Mutating a minibinder against the nucleotide exchange factor FES1

FES1 is a nucleotide exchange factor for the chaperone Hsp70. The target here is the Penicillium protein, or possibly one domain of it. Its site is mostly helical and mixes hydrophobic side chains with polar and acidic ones.

Target sequence: MDPEMNKLLKWSVANTQPAAGADDESSSAQSRPAAASNLTPQMVNTLFGGPSEADLMRAAMEVVHDDESDLENKLIAFDNFEQLIEGIDNANNLIPLNLWKPLVELLQHDETELRRMAAWCVGTAVQNNPKAQDHFVELNQMPTLVNLATTDSDPATRKKAVYAISSAVRNHQPALDALHKSLPEGYPTDKRDAADMEGIDTIIDQLRSHPTEASA

Starting binder, 69 residues in three helices: SLFNYLFREFMKIIDDDGGGGLSASERRELIAYFFYLYRLYKQNKDEISPEEFIAILRIFVSEYRRRHQ

The site includes the target's Leu56, Ala59, Val63 and Ile76, along with a loop carrying its Asp66, Glu68 and Asp70. Every structure and every shift in binding described here comes from computation, and none has been checked by experiment. Each mutant is made from the working design, meaning the best binder so far, and is compared with it.

What happens with p.Leu2Ile in helix 1 and p.Tyr38Lys in helix 2?

Result: computed binding goes down sharply, and both are dropped. Leu2 and Tyr38 only graze the target's acidic loop, and their replacements make no firm contact. However, the binder's Phe3 loses its packing against target Val63 and Ser69, so the harm may be indirect.

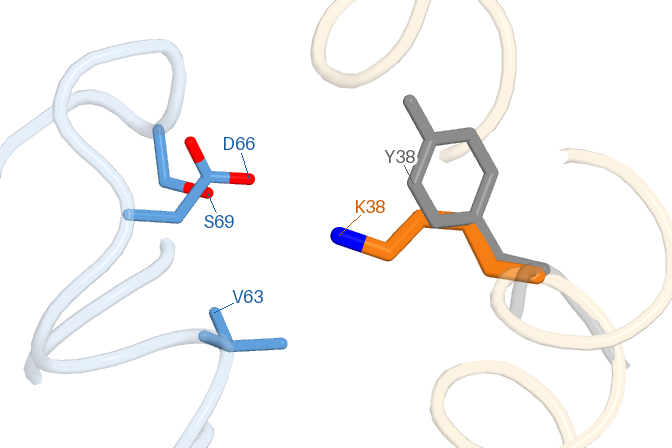
The p.Tyr38Lys site near target Val63, Asp66 and Ser69, with the old binder overlaid on the new pose, the old side chain gray, the new one orange and target residues blue. In every panel, a dashed line is a polar contact in that particular model; the description keeps to bonds found in a majority of the models.

What does p.Asn4Asp do in helix 1?

Result: this mutant is predicted to bind more tightly and becomes the working design. Like asparagine, Asp4 hydrogen-bonds to target Asn73 and the backbone of target Asp70, and it adds packing against target Ser69. It also brings a negative charge close to that Asp70, so the contacts do not readily explain the gain.

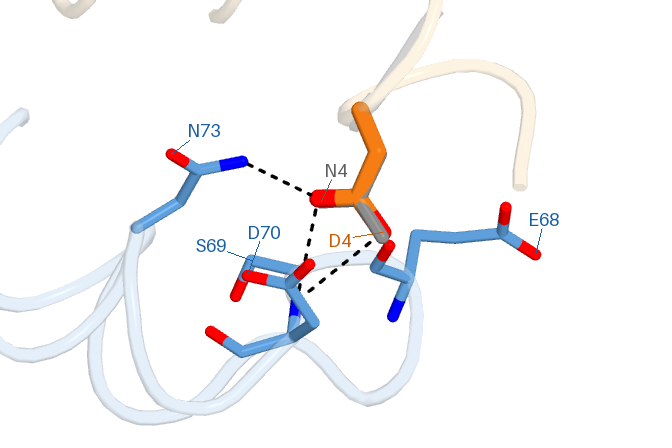
The p.Asn4Asp site with target Glu68, Ser69, Asp70 and Asn73, the old binder overlaid on the new pose.

How does p.Ile48Lys, in a loop, fare with p.Phe60Trp in helix 3?

Result: computed binding goes down, and neither is kept. Ile48 rests against target Leu9, which lysine only brushes, while Trp60 meets target Leu47 and Phe48 just as phenylalanine does. Losing a hydrophobic contact could be the cost, though the larger ring may share the blame.

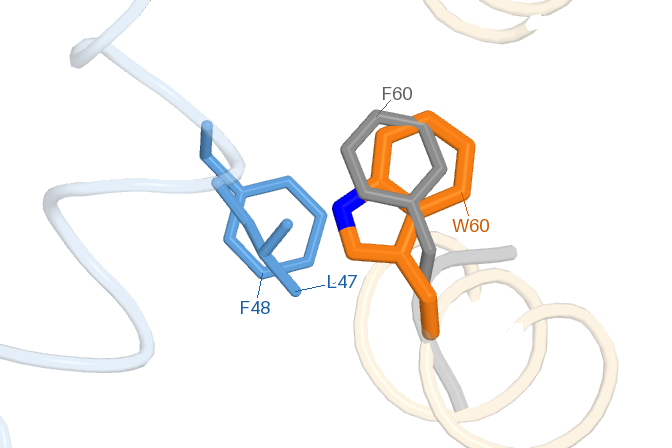
The p.Phe60Trp site beside target Leu47 and Phe48.

What about p.Glu47Gly, at the end of helix 2?

Result: predicted binding is about the same, so the working design stands. Glu47 has only a glancing contact with target Lys10, and glycine has no lasting one. The side chain seems to contribute little here.

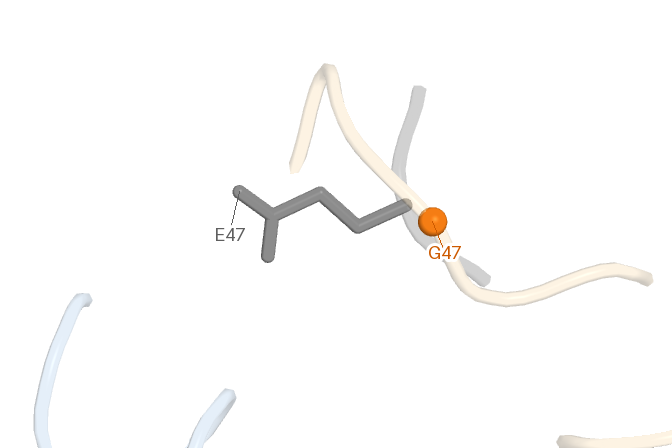
The p.Glu47Gly site, with the old binder overlaid on the new pose and no target residue near enough to draw.

What follows from p.Asp4Ser in helix 1 plus p.Leu40Ser in helix 2?

Result: the mutant is predicted to bind far more weakly and is discarded. Ser4 keeps the hydrogen bond to target Asn73 but lets go of target Ser69 and Asp70. Ser40 trades leucine's packing against target Met5 for a hydrogen bond to target Asn6. Serine may be too small at either position, or at both.

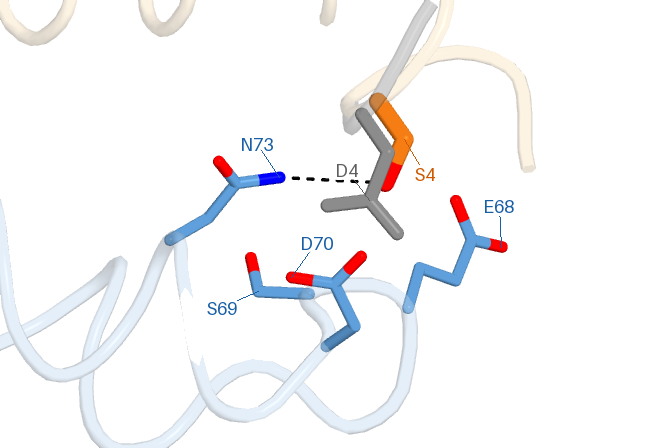
The p.Asp4Ser site with target Glu68, Ser69, Asp70 and Asn73.

How does the design respond to p.Phe35Trp, in the middle of helix 2?

Result: computed binding goes down steeply, and Phe35 stays. Its ring sits among target Ala59, Ala60, Val63, Ala77 and Asn80. With tryptophan, the binder cannot be placed reliably on the target, so there are no new contacts to read. The likely inference is that this alanine-lined pocket has room for one ring but not two fused ones.

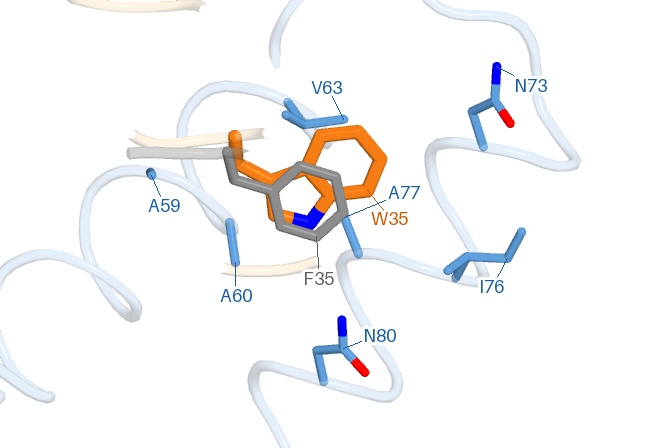
The p.Phe35Trp site among target Ala59, Ala60, Val63, Ile76, Ala77 and Asn80.

What comes of p.Ser1Gly at the N-terminus together with p.Ile56Met in helix 3?

Result: computed binding goes up, and both mutations are carried forward. Gly1 gives up serine's hydrogen bond to the backbone of target Glu68, while the binder's Phe3 gains a backbone-to-backbone bond there. Met56 keeps isoleucine's contact with target Leu9 but not with target Ser12. New hydrogen bonds also join binder Arg28 to target Gln83 and binder Tyr38 to target Asp66. A more flexible terminus may help the binder settle, but neither mutation is tested alone.

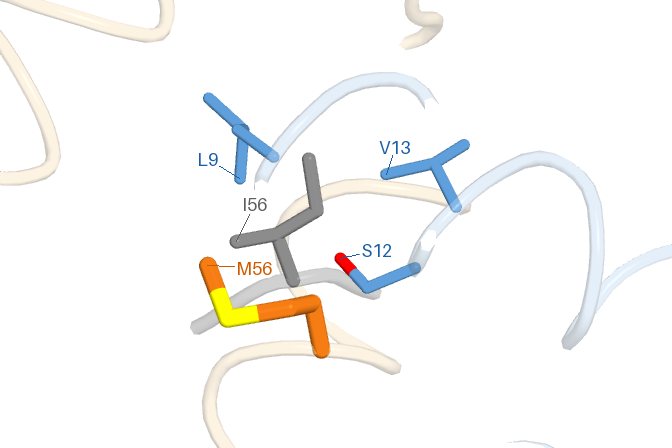
The p.Ile56Met site near target Leu9, Ser12 and Val13.

What is the effect of p.Lys42Tyr in helix 2?

Result: much weaker binding is predicted, so lysine is retained. Lys42 forms a salt bridge with target Asp66, whereas tyrosine finds no stable partner. The binder shifts, and its Tyr38 loses the hydrogen bond to the same aspartate. A positive charge appears valuable beside this acidic loop.

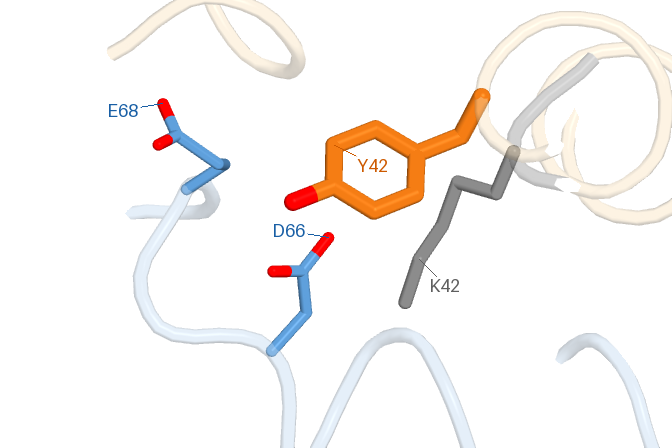
The p.Lys42Tyr site beside target Asp66 and Glu68.

What if p.Asp4Asn restores the starting residue in helix 1?

Result: computed binding goes down, and Asp4 remains. Asn4 keeps aspartate's packing and hydrogen bonds and adds a bond to the backbone of target Glu68. Yet the binder moves, losing the bonds from its Phe3 to target Glu68 and its Tyr38 to target Asp66. Aspartate is now favored in two backgrounds, although the residue's own contacts do not show why.

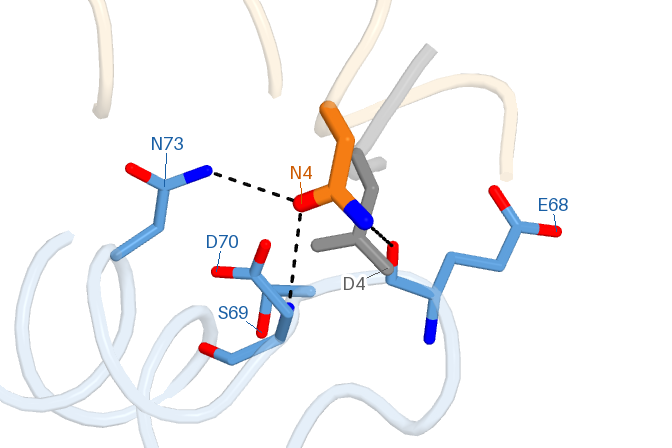
The p.Asp4Asn site with target Glu68, Ser69, Asp70 and Asn73.

What happens when p.Tyr36Phe removes a hydroxyl from helix 2?

Result: computed binding holds roughly level, and the working design keeps tyrosine. Both rings lie against target Met5, Pro51 and Asp55, which suggests that the ring does the work and the hydroxyl is dispensable.

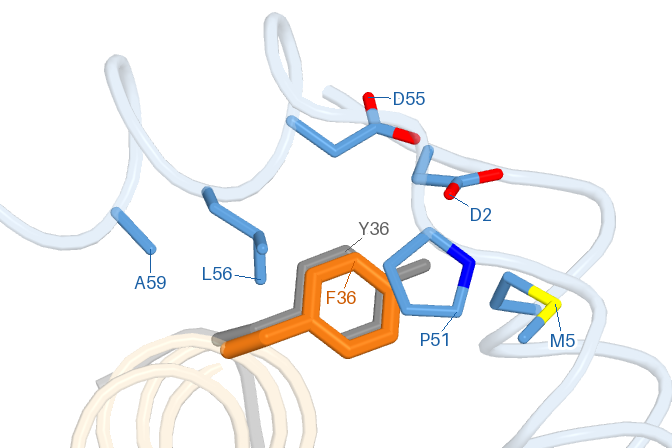
The p.Tyr36Phe site among target Met5, Pro51, Asp55 and Leu56.

How do p.Tyr38Asn in helix 2 and p.Arg67Val in helix 3 fare together?

Result: the mutant is predicted to bind more weakly and is set aside. Tyr38 hydrogen-bonds to target Asp66, and Arg67 hydrogen-bonds to target Asn45 while leaning on target Phe48. Neither replacement holds a contact, probably because both are too short to reach. Their shares of the loss are unknown.

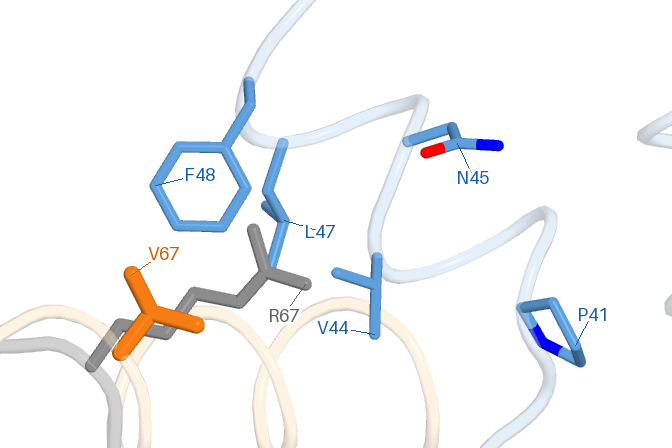
The p.Arg67Val site near target Val44, Asn45, Leu47 and Phe48.

What do p.Ala32Leu and p.Arg39Val, both in helix 2, do as a pair?

Result: tighter binding is predicted, and this becomes the working design. Alanine touches only target Leu56, while Leu32 also reaches target Asn80 and Leu84. Val39 still lies against target Ala59 and Glu62, giving up arginine's salt bridge to that glutamate but also its closeness to the positive target Arg58. The binder shifts, and its Arg28 gains a hydrogen bond to target Asn80. Fuller packing, less repulsion or both could account for the gain.

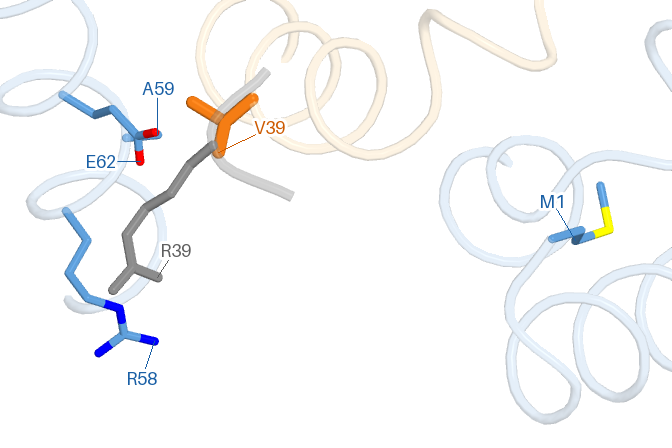
The p.Arg39Val site with target Arg58, Ala59 and Glu62.

What about p.Phe3Asn in helix 1 with p.Arg66Lys in helix 3?

Result: computed binding goes down by a wide margin, and both are dropped. Phe3 spreads across target Val63, Glu68, Ser69 and Asn73. Asn3 hydrogen-bonds to the latter two but loses most of that packing, and the binder's Phe35 slips away from target Ala59 and Ala60. Neither residue at binder position 66 engages the target, making the lost ring the likelier cause.

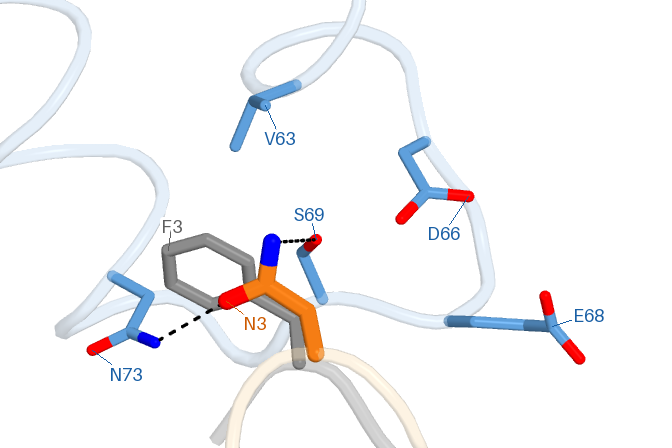
The p.Phe3Asn site among target Val63, Glu68, Ser69 and Asn73.

How does helix 2 take p.Ile31Thr and p.Tyr41Phe?

Result: predicted binding is essentially unchanged, and neither is adopted. Ile31 skims target Asn80, and threonine skims both that residue and target Ile76. Binder position 41 swaps a faint contact with target Leu39 for one with target Leu9. Although the pose moves, both positions look peripheral.

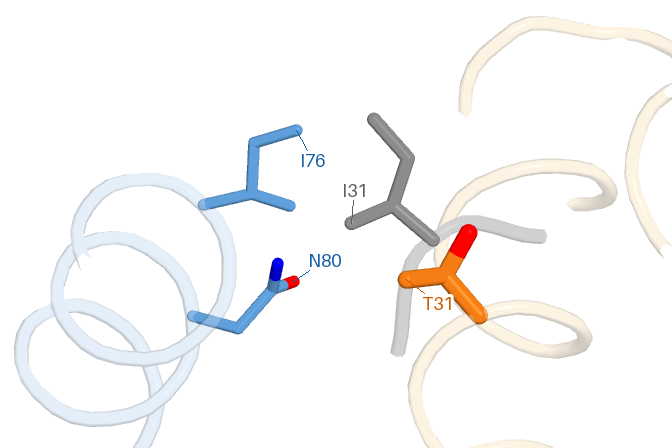
The p.Ile31Thr site beside target Ile76 and Asn80.

What comes of placing two arginines in helix 2, p.Glu29Arg and p.Lys45Arg?

Result: computed binding stays about where it is, as does the working design. Neither original residue has a lasting target contact. Arg29 gains a salt bridge with target Glu53 and Arg45 grazes target Glu68, while binder Arg28 loses packing against target Gln83. Surface salt bridges compete with water, which may be why this one brings no clear benefit.

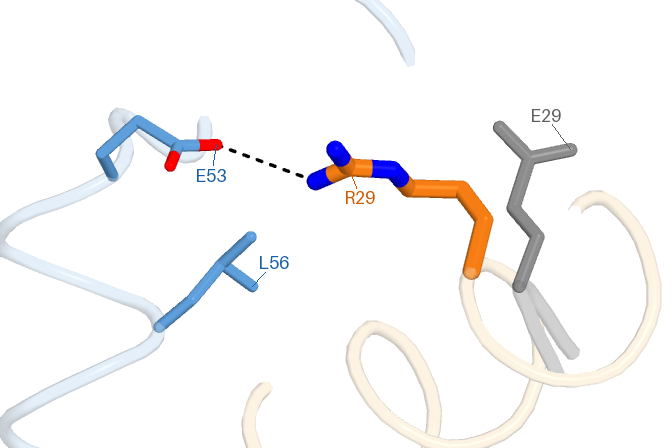
The p.Glu29Arg site near target Glu53 and Leu56.

What happens with p.Phe3His in helix 1 alongside p.Tyr36Phe in helix 2?

Result: the mutant is predicted to bind far more weakly and is not kept. His3 touches the same target residues as phenylalanine and hydrogen-bonds to target Ser69, but the backbone bond to target Glu68 disappears and the binder shifts. Phe36 retains target Pro51 and Asp55 and adds target Met5. Since p.Tyr36Phe alone is neutral in an earlier background, suspicion falls on histidine, whose ring is smaller and more polar.

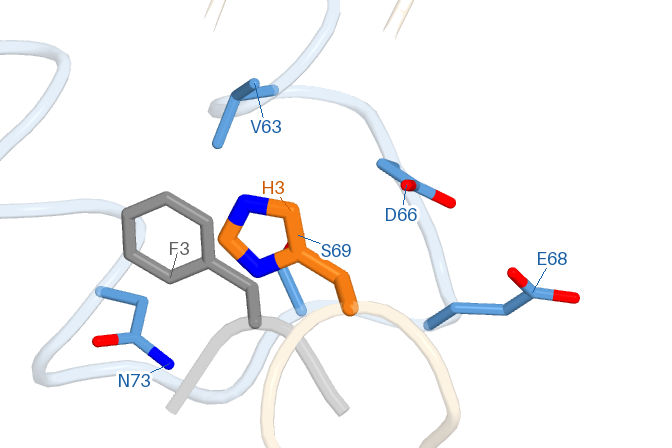
The p.Phe3His site among target Val63, Glu68, Ser69 and Asn73.

The best design overall carries p.Ser1Gly, p.Asn4Asp, p.Ala32Leu, p.Arg39Val and p.Ile56Met. It is predicted to bind far more tightly than the starting binder, with a confidently modelled interface.

Final sequence: GLFDYLFREFMKIIDDDGGGGLSASERRELILYFFYLYVLYKQNKDEISPEEFIAMLRIFVSEYRRRHQ

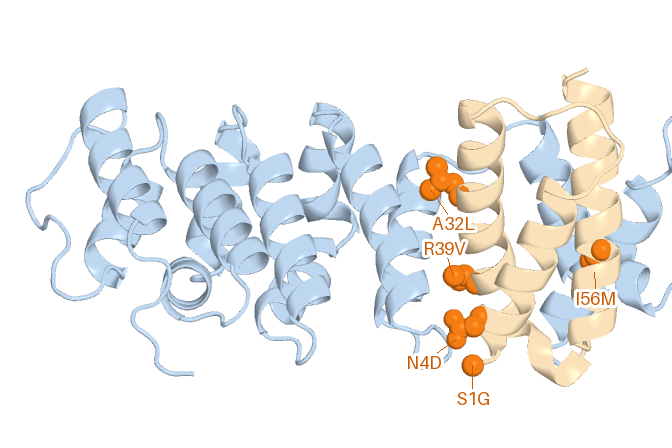
The whole final complex, with the target pale blue, the binder pale orange and side chains that differ from the start as orange spheres.

Against this target, the predictions favor a hydrophobic face on helix 2. Its center is Phe35, in the pocket around target Ala59, Ala60, Val63 and Ala77. Beside it, binder position 36 accepts tyrosine or phenylalanine, and Leu32 and Val39 are favored as a pair.

At the target's acidic loop, they favor phenylalanine at binder position 3, aspartate at 4 despite the nearby like charge, and lysine at 42 to pair with target Asp66, which binder Tyr38 also reaches. In the final model, helix 3 lays Met56, Phe60 and Arg67 along the target stretch from Leu39 to Phe48. Met56 has different partners in earlier models, so its role is less certain.

The predictions argue against enlarging Phe35 to tryptophan or replacing Lys42 with tyrosine. On the evidence of paired mutations, they also discourage polar residues at binder position 3, serines at 4 and 40, shorter side chains at 38 and 67, and Lys48 with Trp60. An extra salt bridge at the rim leaves computed binding much the same, and new hydrogen bonds do not appear to make up for losing a well-seated phenylalanine.